The target was an AsnC family transcriptional regulator from Paraburkholderia, or possibly one domain of it. Its site comprised β-strands bearing exposed arginines, together with neighbouring helical and loop residues.

Target sequence: MTSQDQDPIGAAPSSLTVRAAAGQLRIIPVWQALGQHAAHAKRIRVHCSRKQDFFEMTVTFESVSPTALTDITRRLSAQPWVVAASLHTAPASPPRGDS

Starting antibody Fv: VH: QVQLVQSGAEVKKPGASVKVSCKGSGYFSTNDEFHWVRQAPGQRLEWIGEIELLYDITRYNQKFKGRVTLTVDISASTAYMELSSLRSEDTAVYYCARAHIFKDPMDIWGQGTLVTVSS VL: DVVMTQSPLSLPVTPGEPASISCRSSQSFNSPILARSLNWYLQKPGQSPQLLIYGASNRASGVPDRFSGSGSGTDFTLKISRVEAEDVGVYYCMQGLQIPFTFGQGTKVEIK

Co-folded model of the target and the binder:
């Protein structure tokens, strides 16, 4: 196995969103689950709504392998306090011959 | 250097709407975010919302209860804020500010637009 | 909402002397990445706000090195090593982590 997943050429930014019930979001466990990729987190947003019963954290990465983030997302989804975890990848720049 | 130039002062009656424009001197990038912040006389800065172009996501301060709409016309290099159902406490200077999604927060500010709401 | 509390609210300073402004957050920013959301702005009389410090300690482009920021957790500080006449205005700390983003009350710095 190579040392780790490699970013593809022209990799698009990715955002990992973790949602919990109001008051149940555990920011430090999310940070710990990122492991070595935490240094590549570029933007964090937290959205809290007691009225709609959710607390939600979104971490955006400029260039981290989607494969690595997929595994992290799956592990976070398994945590009992996590209602949902999802990964969103922005559209990549076309490699060629496109719009 | 990008500059943000806002539309001129507005005088409105309670219940009306106002739409403030914020025009950039250069093209907008998908890595740009636009924020709106207001300042009532003698009060602190108050964040209204943000629109980020990369993911086409808009986030609002819930204090405004769905009265605010943020949009961007990329072809016109212009961001907009519309505030409806105006009240006298909405009298303030409204600022637009640009941020880069991966770098500096709100580092370029428009000159501000005074909106006066009086009966 | 996260409450940002500044101290002092008024700060008269003799030119050439240091100044220090405190900002306390009702929410902890105990991670370096979370502290990236703690910013400082200066609003000079009659002007728009301008970014001074982002990420608790990074000076924005064009900001003189007499300005420095520090802090973590709930307590953050802006320091001016030698106040100059052009530094008058209202200084705001701001958290850009939790929606809605919130500013402190402001600290009015004046030359006496």

All structures and outcomes below were computed, and none was confirmed by experiment. Residues are numbered sequentially along each chain rather than by an antibody scheme, and binder residues are marked VH or VL.

In the starting model, which served as the first running best, VH Glu33, Glu50 and Glu52 formed salt bridges with the target's Arg43/Arg45 pair. VL Leu97 and Ile99 made backbone hydrogen bonds with target Val46, while CDR-L1 lay against target Ile27 and Trp31.

In trial 1, introducing VH Tyr55→Leu/Ile101→Leu and VL Arg36→Leu/Leu97→Phe gave looser predicted binding. The variant could not be placed reliably on the target. The mutations removed the side chains through which VH Tyr55 had hydrogen-bonded to target Pro13 and Ser15, and VL Arg36 to the target Ala41 backbone, but no single change could be blamed.

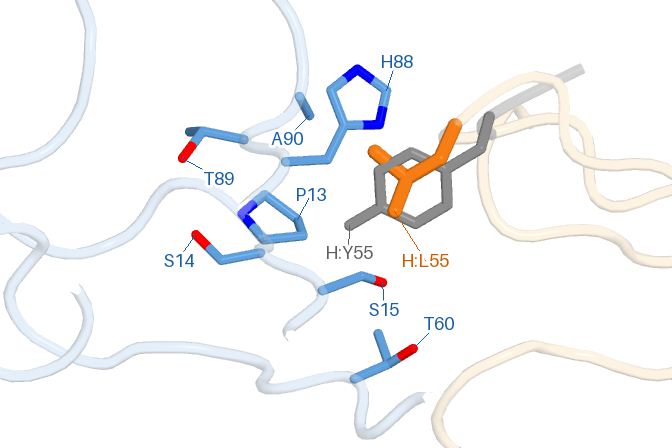
VH Tyr55→Leu near target Pro13, Ser15 and His88, with the old side chain gray, the new one orange and target residues blue. The close-ups each come from a single predicted structure, whose polar contacts are dashed; only those that persist from model to model count as bonds in the text.

In trial 2, the complex carrying VH Tyr55→Phe was predicted to be far more stable than the running best. Removing the hydroxyl from this CDR-H2 ring cost the hydrogen bonds to target Ser15 and the Pro13 backbone. The phenylalanine still met target His88 and Ala90, and also rested against Pro13, Ser14, Ser15 and Thr60, suggesting that broad ring packing was worth more here than the polar bonds. This variant became the running best.

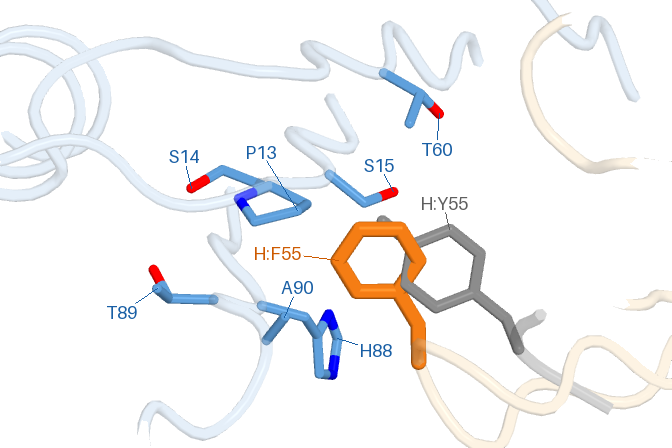
VH Tyr55→Phe among target Pro13, Ser14, Ser15, Thr60 and Ala90.

In trial 3, with VH Glu33→Gln and VL Gly96→Lys introduced, predicted affinity fell sharply. VH Glu33 in CDR-H1 had bridged to target Arg43 and Arg45, whereas the neutral glutamine only grazed them. VL Lys96 in CDR-L3 kept the backbone hydrogen bond to target Arg45 but placed a positive charge beside it. Both changes plausibly worsened the charge match.

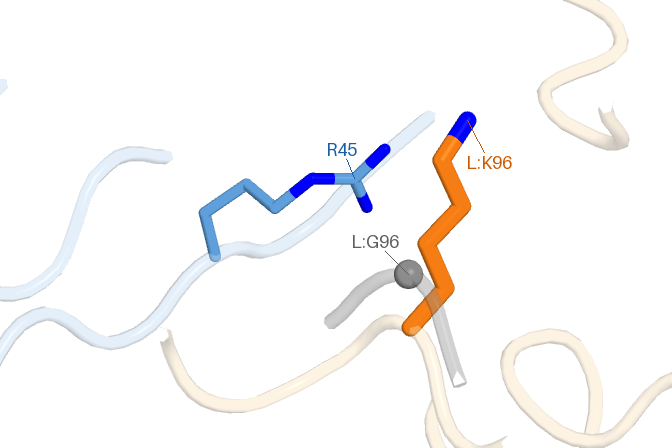
VL Gly96→Lys beside target Arg45.

In trial 4, introducing VH Thr30→Val/Glu33→Tyr/Ile101→Asp/Phe102→Tyr gave much looser predicted binding. No dependable arrangement of the complex emerged. Losing the VH Glu33 salt bridges may have contributed, and an acid at VH 101, where isoleucine had touched target Arg43, did not rescue the combination.

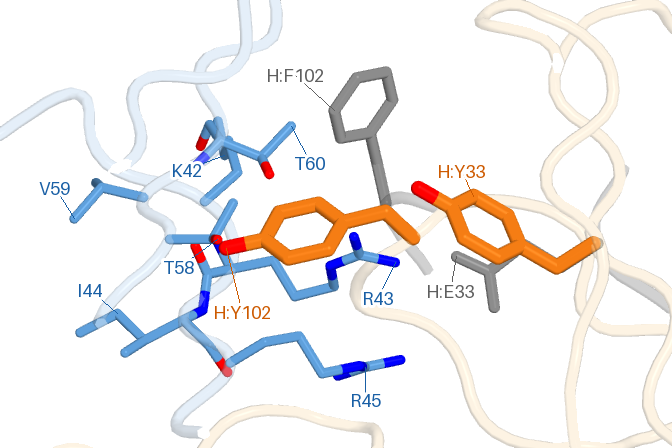
VH Glu33→Tyr/Phe102→Tyr laid onto the earlier design's pose, near target Lys42, Arg43 and Arg45.

In trial 5, the complex carrying VH Thr30→Trp appeared about as stable as the running best in the model. The threonine had made no persistent contact, while the tryptophan reached target Pro13 and Pro94. This added contact brought no evident benefit, and the mutation was not kept.

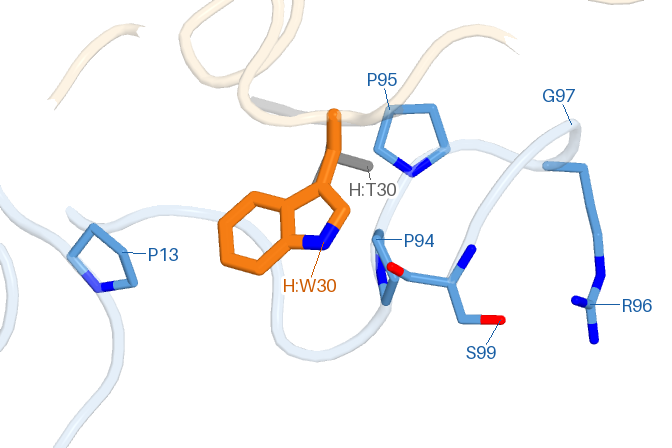
VH Thr30→Trp near target Pro13 and Pro94.

In trial 6, with VH Glu52→Trp introduced, predicted affinity fell steeply. The CDR-H2 glutamate had paired with target Arg43, and without it the binding geometry was uncertain. This lone mutation marked the position as sensitive, whether through lost charge, added bulk or both.

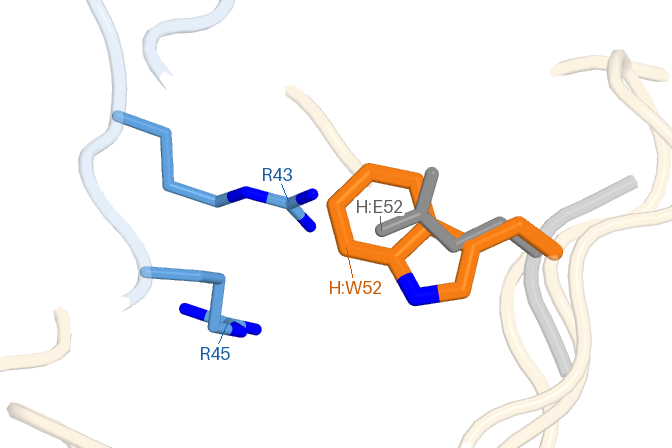
VH Glu52→Trp laid onto the earlier design's pose, beside target Arg43 and Arg45.

In trial 7, introducing VH Ile101→Thr left predicted binding about steady. The CDR-H3 isoleucine had leaned on target Arg43, which the smaller threonine scarcely reached, so that packing seemed to contribute little. Isoleucine was retained.

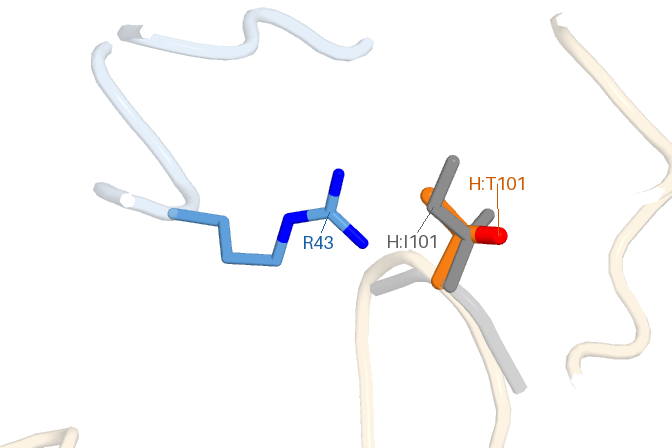
VH Ile101→Thr beside target Arg43.

In trial 8, the complex carrying VH Glu33→Asp and VL Phe29→Arg was predicted to be far more stable than the running best. The shorter acid kept its salt bridge to target Arg43 but lost that to Arg45. VL Arg29 met target Phe55, whereas its predecessor had no lasting contact. Elsewhere in CDR-L1, VL Pro32, Ile33 and Arg36 gained packing on target Ile28, Ile27 and Trp31, respectively, and VH Arg59 no longer sat near the like-charged target Arg43. Better loop seating or reduced repulsion could explain the gain, although neither mutation was tested alone. Both were carried forward.

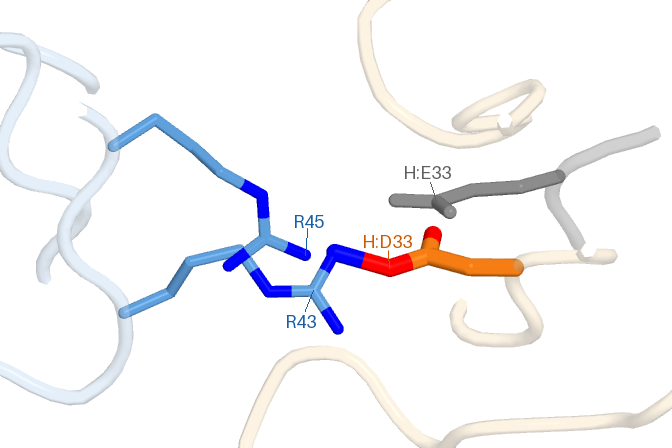
VH Glu33→Asp beside target Arg43 and Arg45.

In trial 9, with VH Phe55→Trp/Phe102→His and VL Arg36→Gly/Leu97→Val introduced, predicted affinity fell markedly. VH Trp55 reached target His88 and Thr89 but left Thr60, and VH His102 hydrogen-bonded to target Glu62 but gave up Pro13 and Lys42. VL Gly36 lost target Trp31, while VL Val97 kept its backbone bond to target Val46 without packing against it. The combined loss of packing probably outweighed the new contacts.

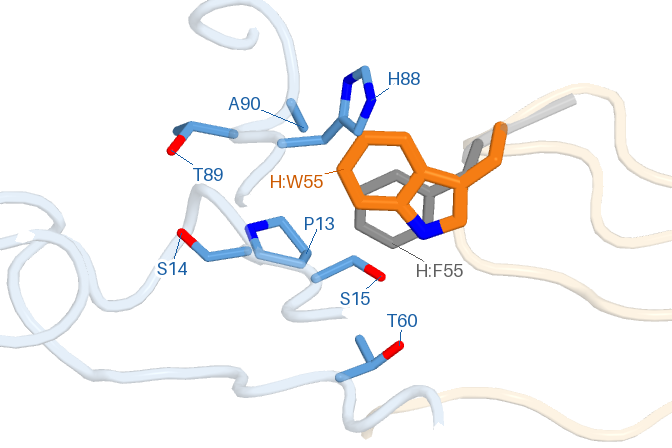
VH Phe55→Trp near target Pro13, Thr60, His88 and Thr89.

In trial 10, introducing VH Phe55→Tyr/Ile101→His gave much looser predicted binding. Of the target patch covered by the phenylalanine, the tyrosine retained only Ala90, while the histidine lay against target Arg43 as isoleucine had. The result agreed with the preference seen in trial 2, though the histidine may have shared responsibility.

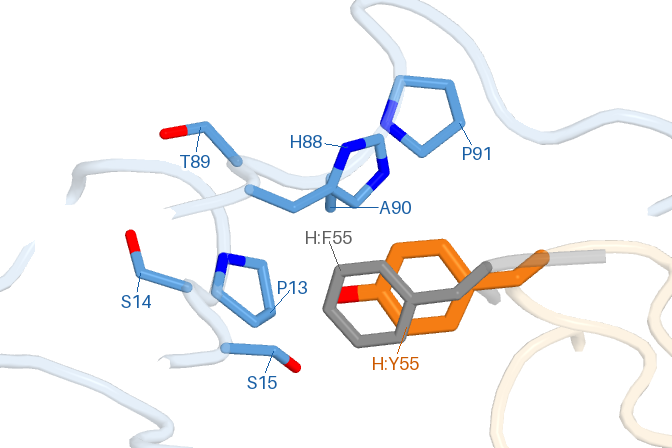
VH Phe55→Tyr near target Pro13, Ser15 and Ala90.

In trial 11, the complex carrying VH Phe55→Tyr/Ile101→Met appeared less stable than the running best in the model. Here the tyrosine recovered its hydrogen bonds to target Pro13 and Ser15, and the methionine touched target Thr60 as well as Arg43. These gains apparently did not repay the reduced ring packing.

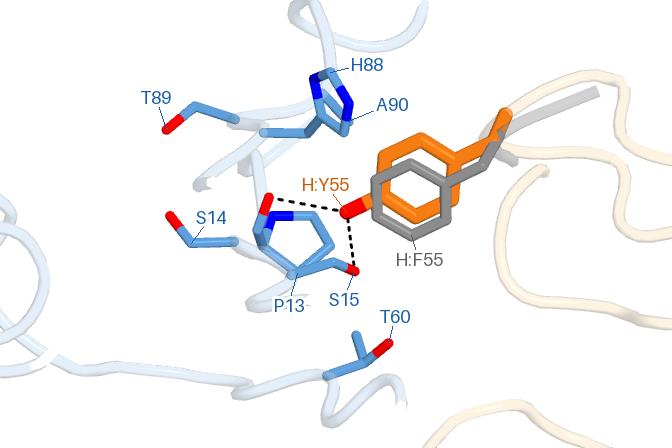
VH Phe55→Tyr among target Pro13, Ser15, Thr60 and Ala90.

In trial 12, with VH Ile101→Gln and VL Pro32→Val introduced, predicted affinity dropped sharply. The glutamine added a hydrogen bond to target Arg43, and the valine kept target Ile28 but lost Ile27. These modest changes did not explain so large a fall, although the proline may have helped to shape CDR-L1.

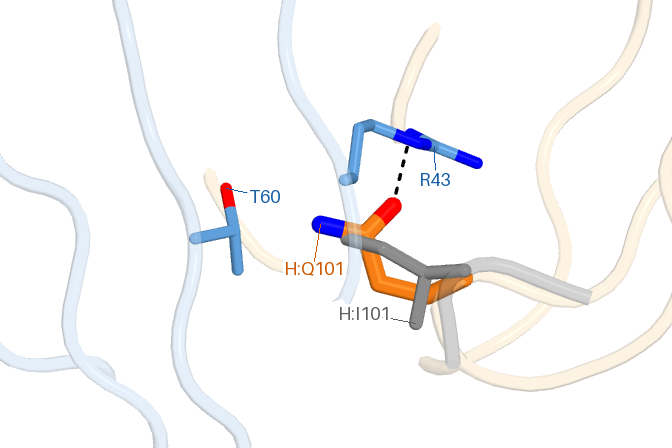
VH Ile101→Gln near target Arg43 and Thr60.

In trial 13, introducing VL Arg29→Glu/Asn30→Phe left predicted binding essentially unchanged. VL Glu29 still touched target Phe55. Where the asparagine had only brushed target Ile27 and Val46, VL Phe30 settled against both, along with target Leu25, Cys48 and Phe55. However, VL Pro32 and Arg36 lost contact with target Ile28 and Trp31, respectively, so gains and losses may have cancelled. The pair was not kept.

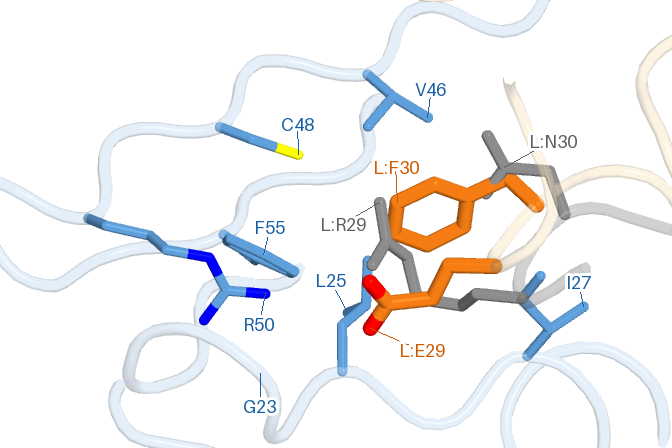
VL Arg29→Glu/Asn30→Phe near target Ile27, Val46, Cys48 and Phe55.

In trial 14, the complex carrying VH Ile101→Leu/Phe102→Pro and VL Pro32→Met/Ser37→Glu was predicted to be far less stable than the running best. Its structure was too uncertain for contacts to be assigned. Proline removed the VH Phe102 ring that had covered target Pro13, Lys42 and Glu62, and might have distorted CDR-H3, but its effect was not isolated.

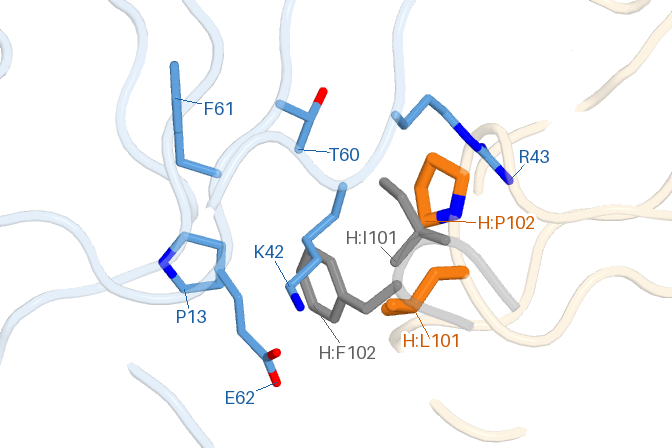
VH Ile101→Leu/Phe102→Pro laid onto the earlier design's pose, near target Pro13, Lys42, Arg43 and Glu62.

In trial 15, with VH Ile101→Val/Pro105→Arg and VL Asn30→Phe/Gln98→Val introduced, predicted affinity rose. VL Phe30 replaced the asparagine's glancing contacts with packing on the hydrophobic target residues Ile27, Val46, Cys48 and Phe55. VH Val101 and VL Val98 preserved contacts with target Arg43 and Val46, respectively. VH Arg105, like the proline, made no regular contact, but neighbouring VH Asp104 gained a salt bridge to target Arg45. Either the packing or the new bridge may have helped, and all four mutations entered the running best.

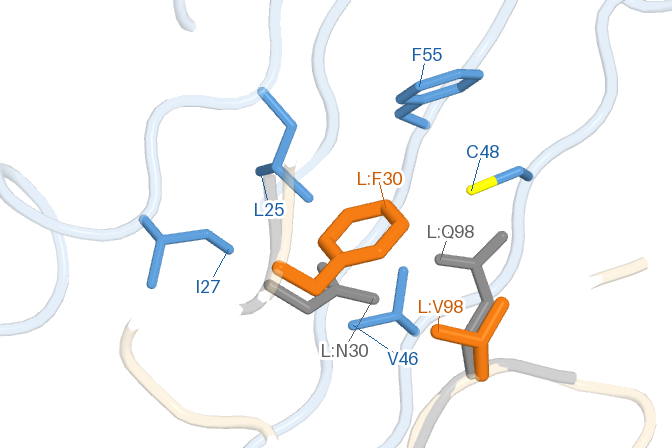
VL Asn30→Phe/Gln98→Val near target Ile27, Val46, Cys48 and Phe55.

In trial 16, introducing VH Leu54→Val/Phe102→Tyr gave roughly steady predicted binding. The valine kept target Pro13 but lost Ala90, and the tyrosine covered target Pro13, Lys42 and Glu62 as phenylalanine had. A hydroxyl thus seemed tolerable at VH 102, but neither mutation was adopted.

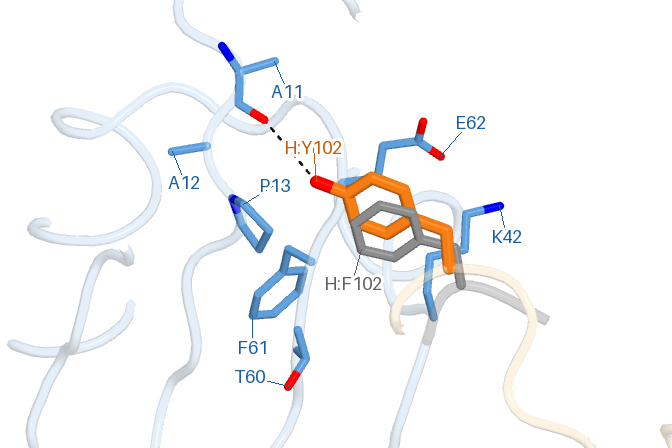
VH Phe102→Tyr near target Pro13, Lys42 and Glu62.

In trial 17, the complex carrying VL Arg29→Leu appeared about as stable as the running best in the model. Leucine maintained the contact with target Phe55, giving up both a hydrogen bond to the target Gly23 backbone and a like-charge approach to target Arg50. These effects may have been small or offsetting, and arginine was retained.

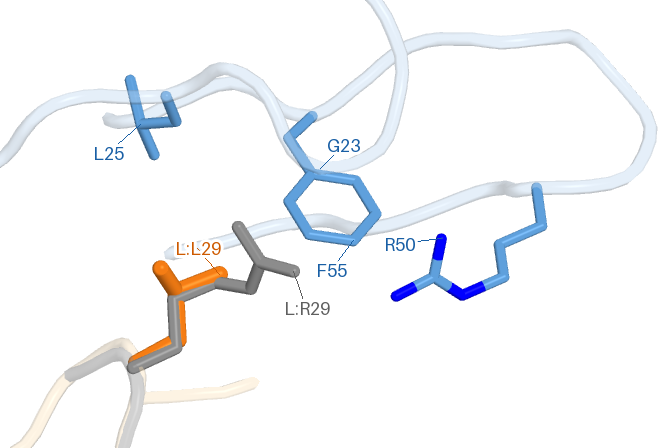
VL Arg29→Leu near target Gly23, Arg50 and Phe55.

The best design overall was that of trial 15, predicted to bind far more tightly than the start. It carried VH Glu33→Asp/Tyr55→Phe/Ile101→Val/Pro105→Arg and VL Phe29→Arg/Asn30→Phe/Gln98→Val.

Final sequence: VH: QVQLVQSGAEVKKPGASVKVSCKGSGYFSTNDDFHWVRQAPGQRLEWIGEIELLFDITRYNQKFKGRVTLTVDISASTAYMELSSLRSEDTAVYYCARAHVFKDRMDIWGQGTLVTVSS VL: DVVMTQSPLSLPVTPGEPASISCRSSQSRFSPILARSLNWYLQKPGQSPQLLIYGASNRASGVPDRFSGSGSGTDFTLKISRVEAEDVGVYYCMQGLVIPFTFGQGTKVEIK

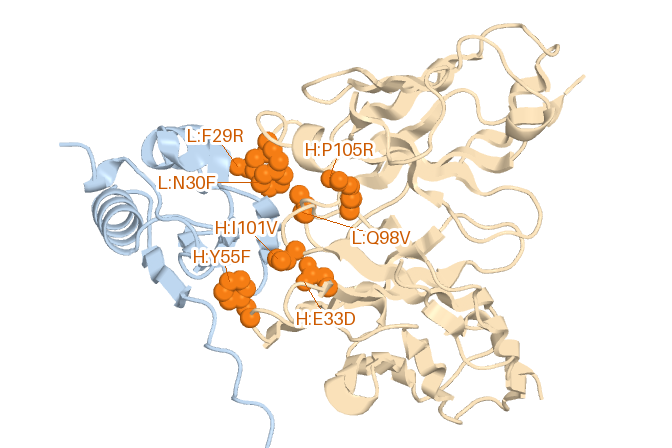
The final complex, with the target pale blue, the binder pale orange and side chains differing from the start shown as orange spheres.

Taken together, the predictions favored acids around target Arg43 and Arg45, supplied by VH Asp33, Glu50, Glu52 and Asp104. They also favored phenylalanine at VH 55, against target Ser14, Ser15, Thr60 and Ala90, and this was the only gain traced to one mutation. The best-ranked designs had phenylalanine or tyrosine at VH 102, and backbone pairing of VL Leu97 and Ile99 with target Val46. They also covered the hydrophobic target surface around Ile27 and Trp31 with VL Phe30, Pro32, Ile33 and Arg36, although the evidence for these came only from contacts and combined mutations. VH 30 and VL 29 appeared permissive, and VH 101 accepted the β-branched isoleucine, threonine and valine.

The predictions disfavored tyrosine at VH 55 and tryptophan at VH 52. Less directly, they argued against neutralizing VH 33, placing lysine at VL 96 beside target Arg45, replacing VL Pro32, or giving up broad ring packing for a hydrogen bond.